# Reshaping a nanobody against adenylyl-sulfate kinase

We began with a 122-residue nanobody resting against a helix and a neighbouring strand of adenylyl-sulfate kinase from the Terrabacteria group. Every structure and binding outcome here was computed, and none came from an assay.

The target: MKGAPVIHIVGVCGSGKSTLARALIARGYQARQVSQEHSGVPDLWRWKRVPDALIFLDVSGEEARRRYPKLNLTDAYLLEERKRLAHARAHADCYILTDGLTPEEVARKALACLEKLGLKI

The starting binder: QVQLVESGGGSVQPGGSLRLSCVVSGYTFSIASTGWFRQVPGKGLEWVSGIFREDGATYYADSVKGRFTISQDNAKNTVYLQMNSLKPEDTAMYYCAAVALDEDGDYRIKYWGKGTQVTVSS

Numbering runs sequentially along each chain, without an antibody scheme. The binder's W47, F52 and Y59 gathered around target A26 on the helix, with W47 hydrogen-bonding to its backbone. Binder D55, D62 and K65 formed salt bridges with target R22, R108 and E104, respectively, while CDR3 reached across to target Q30, R32 and R49.

Every substitution was made in the binder, on the best design so far, which we'll call the incumbent.

## S33I

We turned first to CDR1, where S33, which grazed target A26, became isoleucine. Given S33I, the binder was predicted to bind far worse. No reliable pose emerged, leaving no contacts to explain why. Possibly a side chain branching so near the backbone fitted poorly.

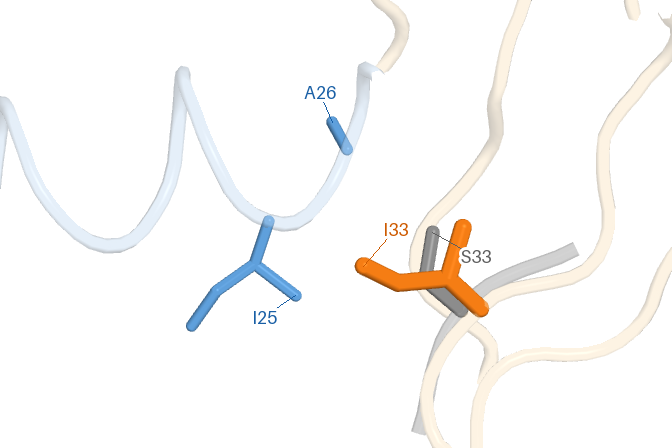
S33I near target I25 and A26, with the old side chain gray, the new one orange and target residues blue. Only one of the repeated predictions is pictured each time, with dashes for its possible hydrogen bonds; some don't hold up in repeat predictions, and the text doesn't count them.

## F29S and S33L

Here the same serine became leucine, while F29, which had no steady target contact, became serine. Versus the incumbent, this variant was predicted to be the stronger binder, and both substitutions were kept. L33 packed on target A26 as binder F52 lost that contact, and S29 stayed off the interface. Leucine plausibly suited alanine's small nonpolar surface, though F29S may have contributed.

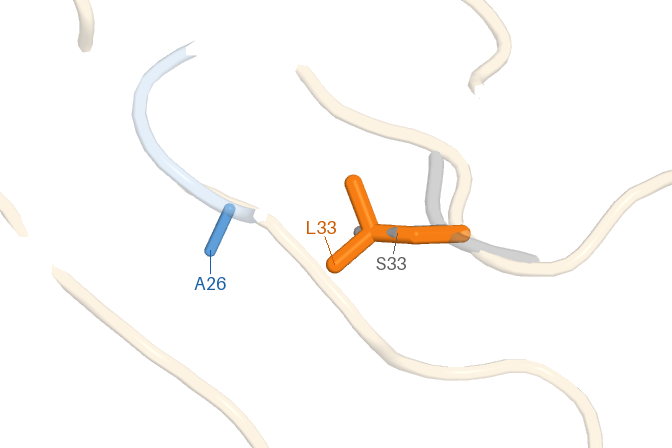
S33L beside target A26.

## D55Q and Y107A

D55 paired with target R22, and Y107 packed on target I25. The computed verdict on replacing them with glutamine and alanine was greatly reduced binding. The model found no dependable pose. Losing the charge, the ring or both could have been responsible.

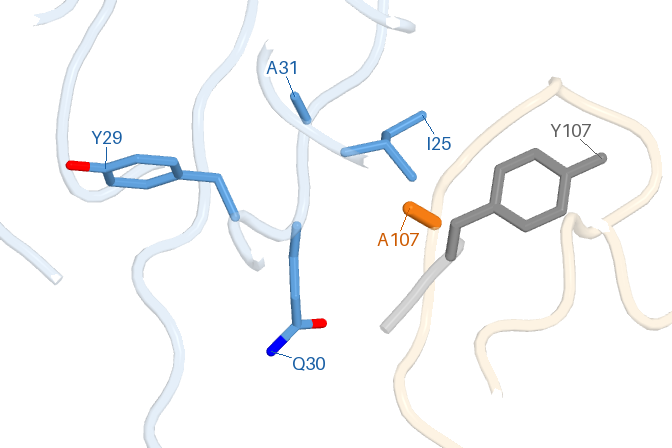
Y107A with target I25, Y29, Q30 and A31.

## D106Y and K110L

In CDR3, D106 formed salt bridges with target R32 and R49, while K110 had no steady partner. With tyrosine and leucine in their places, the model looked like a better binder than the incumbent, and we carried both forward.

Y106 packed on target V6, Q30, R32 and R49 and hydrogen-bonded to H8, while L110 made no steady contact. Notice that arginines offer flat faces and aliphatic stems as well as charge. A ring covering them may have outweighed the lost salt bridges, although the two substitutions weren't separated.

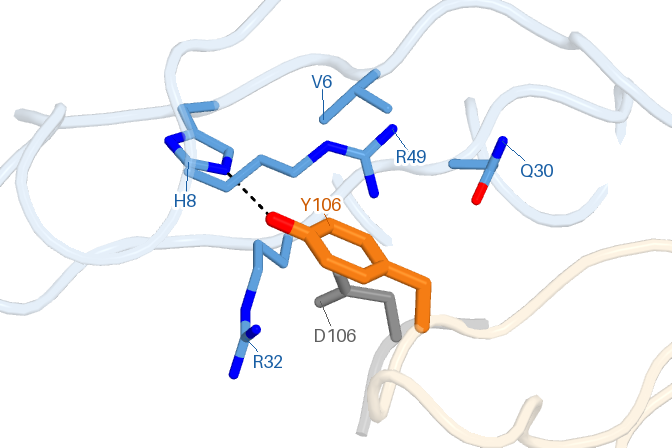
D106Y among target V6, H8, Q30, R32 and R49.

## D55Y

Next, tyrosine replaced the aspartate paired with target R22. In terms of predicted binding, D55Y was a step backward from the incumbent. Y55 only brushed R22, and although binder Y59 now packed on that arginine, this apparently couldn't replace the charge pair.

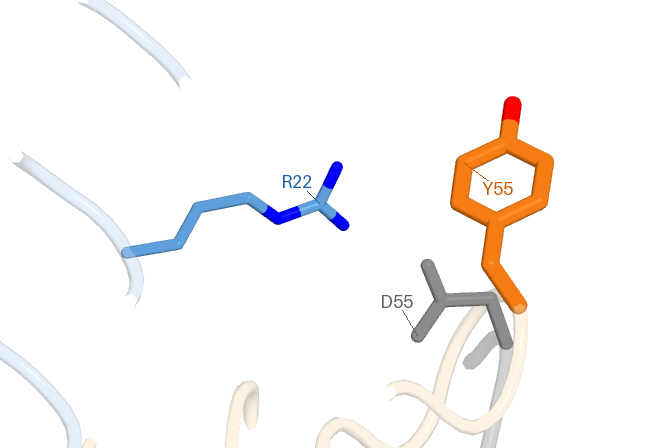
D55Y beside target R22.

## Y59F and Y106Q

Y59 rested on target A23 and A26, and Y106 covered the patch around target Q30. They became phenylalanine and glutamine, and the predicted call was reduced binding. F59 kept its contacts and added target R22, whereas Q106 held only Q30, through packing and a backbone hydrogen bond. That shrunken footprint seemed the likelier cause.

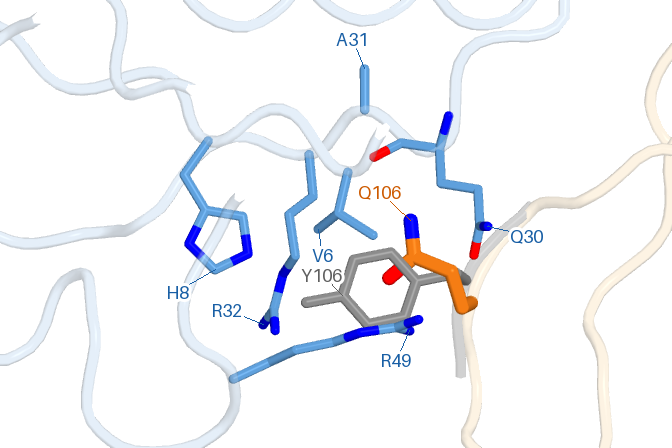
Y106Q with target V6, H8, Q30, A31, R32 and R49.

## D55F

This variant put phenylalanine in place of the salt bridge to target R22. With D55F, the binder was expected to bind much worse. F55 found no steady target contact, again suggesting that a ring couldn't stand in for the carboxylate.

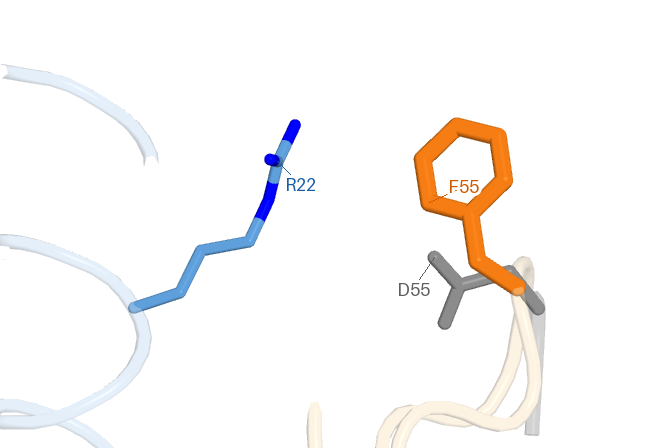
D55F near target R22.

## L33T and Y106D

L33, which packed on target A26, became threonine, and Y106, spanning the strand patch, reverted to aspartate. Against the incumbent, this was predicted to be by far the weaker binder. T33 only skimmed target I25 and A26, and D106 skimmed Q30 and R32 without recovering its salt bridges. Thinner packing at both sites probably mattered.

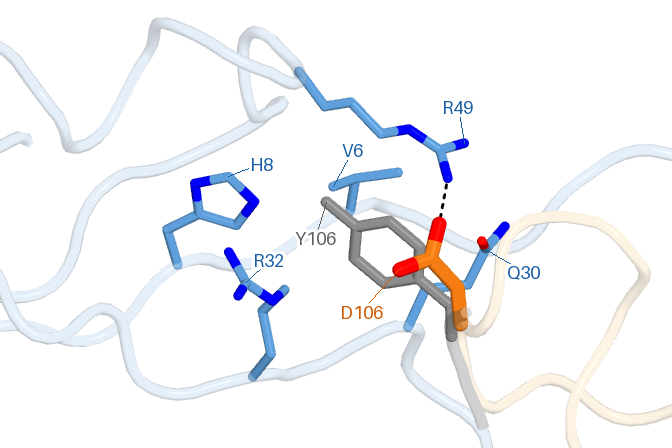
Y106D with target V6, H8, Q30, R32 and R49.

## Y59A and D102H

Alanine replaced Y59, which lay on target A23 and A26, and histidine replaced D102, which grazed target Q30. The modelled verdict was sharply reduced binding. Neither new residue held a steady contact, though binder R108 gained a hydrogen bond to Q30. Uncovering the helix was a plausible cost, but D102H could have shared the blame.

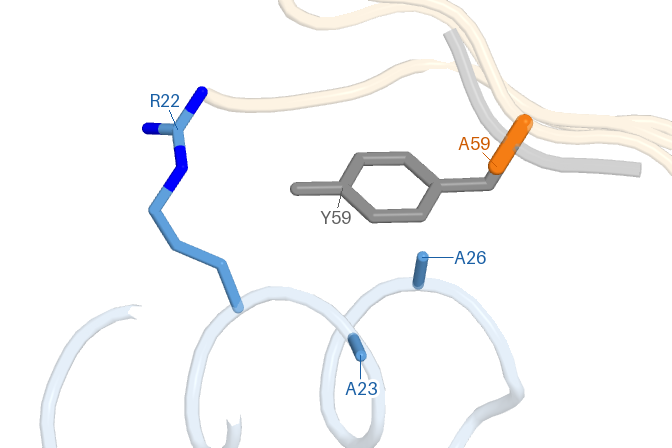
Y59A opposite target R22, A23 and A26.

## L33M and R108F

L33 sat on target A26, and the binder's R108 on target Q30. With methionine and phenylalanine there, the prediction looked far worse than the incumbent's.

Both new residues reached target I25 while keeping their old partners, and F108 made a backbone hydrogen bond to Q30. But the pose shifted. Despite gains elsewhere, including binder F37 on target I121, binder Y106 lost its packing on V6 and Q30, and Y107 left I25. The new contacts seemingly came at the expense of more useful ones.

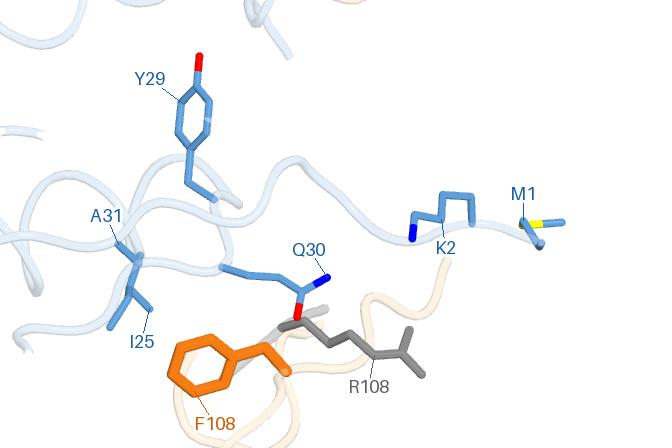
R108F with target M1, K2, I25, Y29, Q30 and A31.

## V99T

V99 in CDR3 made only glancing contact with target I25, and it became the similarly shaped but polar threonine. For predicted binding, V99T was an improvement, and it joined the incumbent. T99 still only grazed I25. Binder R108, however, gained a hydrogen bond to target Q30, while also coming near the like-charged target R49. The benefit may have been indirect, through how the loop sat.

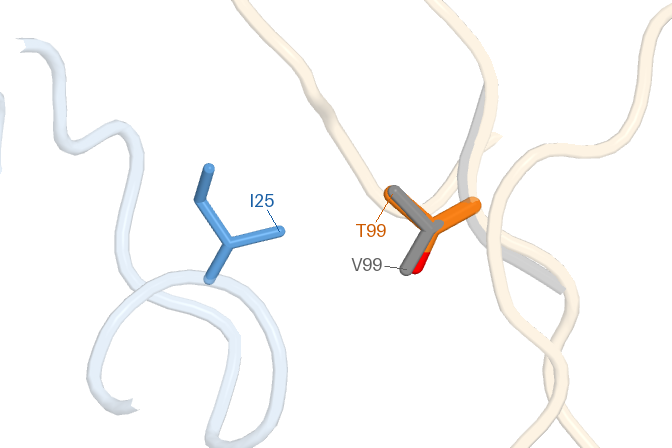
V99T beside target I25.

## Y106Q

Now glutamine alone replaced Y106, which touched target V6, H8, Q30, R32 and R49. The computed call was weaker binding. Q106 packed only on Q30, and binder R108 lost both its hydrogen bond to Q30 and its proximity to R49. This isolated position 106, suggesting that tyrosine's broad coverage mattered.

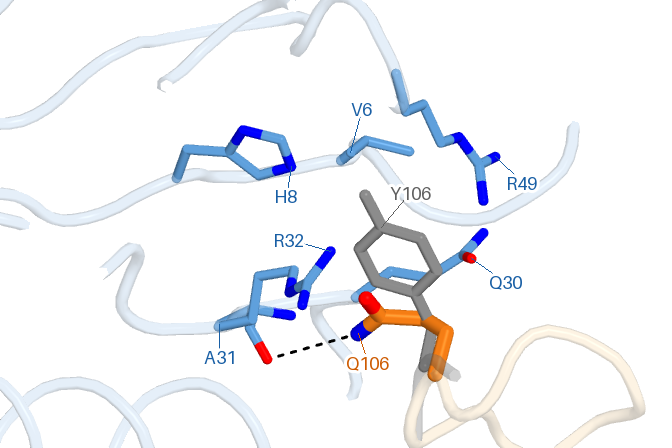
Y106Q facing target V6, H8, Q30, A31, R32 and R49.

## Y59W

Here Y59, lying on target A23 and A26, grew into tryptophan. Given Y59W, the binder was predicted to bind less well. W59 kept both contacts and added target T19, so the contacts didn't explain the decline.

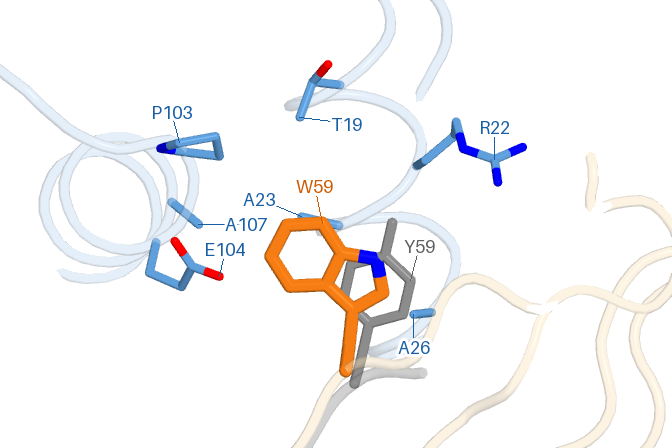
Y59W with target T19, R22, A23, A26, P103, E104 and A107.

## D55I and R108L

Isoleucine replaced D55, the partner of target R22, and leucine replaced binder R108, which packed on and hydrogen-bonded to target Q30. Beside the incumbent, this was modelled as much the weaker binder. I55 scarcely reached R22, and L108 kept only the packing. Losing two polar interactions probably outweighed the relief from target R49's like charge and scattered gains elsewhere.

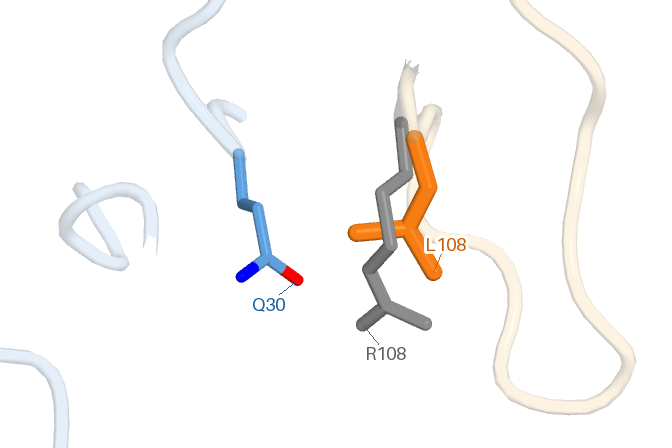
R108L beside target Q30.

## L33S and Y59N

L33 and Y59, which both packed on target A26, became serine and asparagine. The predicted verdict was greatly reduced binding. S33 lost steady contact, N59 just brushed A26, and binder R108 lost its hydrogen bond to target Q30. Small polar residues apparently left the helix poorly covered, despite some new CDR3 packing.

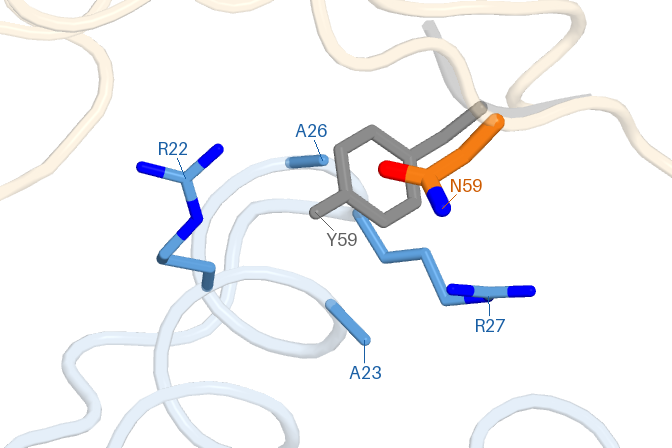
Y59N opposite target R22, A23, A26 and R27.

## L33Y and Y106L

This variant exchanged the residue types of L33, on target A26, and Y106, on the strand patch. In the model, it looked far worse at binding than the incumbent. No trustworthy pose emerged, so we couldn't distinguish crowding at position 33 from lost coverage at 106.

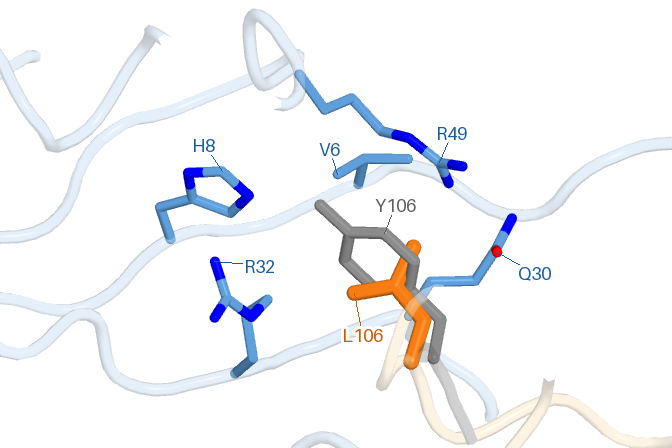
Y106L with target V6, H8, Q30, R32 and R49.

## G56S and A100L

G56 and A100, neither in steady contact with the target, became serine and leucine. For predicted binding, this was neither a clear gain nor a clear loss, and the incumbent stayed. Both positions remained off the interface, which probably explained the indifference, though binder L33 picked up target I25.

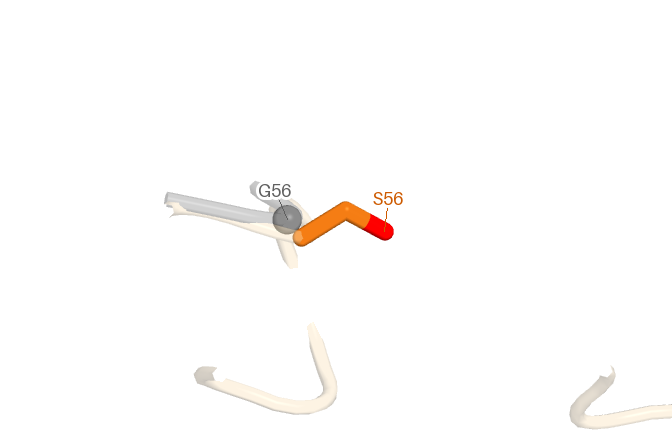
G56S, with no target residue close enough to be drawn.

## The resulting design

The best design carried F29S, S33L, V99T, D106Y and K110L. It had a confidently modelled interface and was predicted to bind far better than the start.

Its sequence: QVQLVESGGGSVQPGGSLRLSCVVSGYTSSIALTGWFRQVPGKGLEWVSGIFREDGATYYADSVKGRFTISQDNAKNTVYLQMNSLKPEDTAMYYCAATALDEDGYYRILYWGKGTQVTVSS

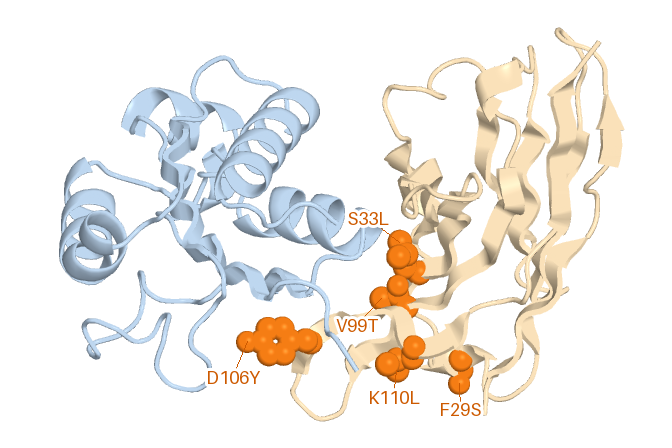
The final complex, with the target pale blue, the binder pale orange and side chains differing from the start as orange spheres.

So what did this target want? On the helix, the predictions favored leucine at binder position 33 and tyrosine at 59 to cover target A26 and A23, with aspartate at 55 facing target R22. On the strand, they favored tyrosine at 106, spread over target V6, H8, Q30, R32 and R49, supported by threonine at 99 and by binder R108 bonding to Q30. Binder Y107 covered target I25, though it was never changed alone, and the contacts of binder W47, F52, D62 and K65 went untested by substitution.

The predictions argued against uncharged residues at 55, isoleucine at 33, tryptophan at 59 and glutamine at 106. Variants that shrank 33, 59 or 107, or made binder 108 hydrophobic, also fared poorly, always alongside another substitution. Above all, the target's arginines seemed to want different partners: a charge for R22, and an aromatic ring for R32 and R49.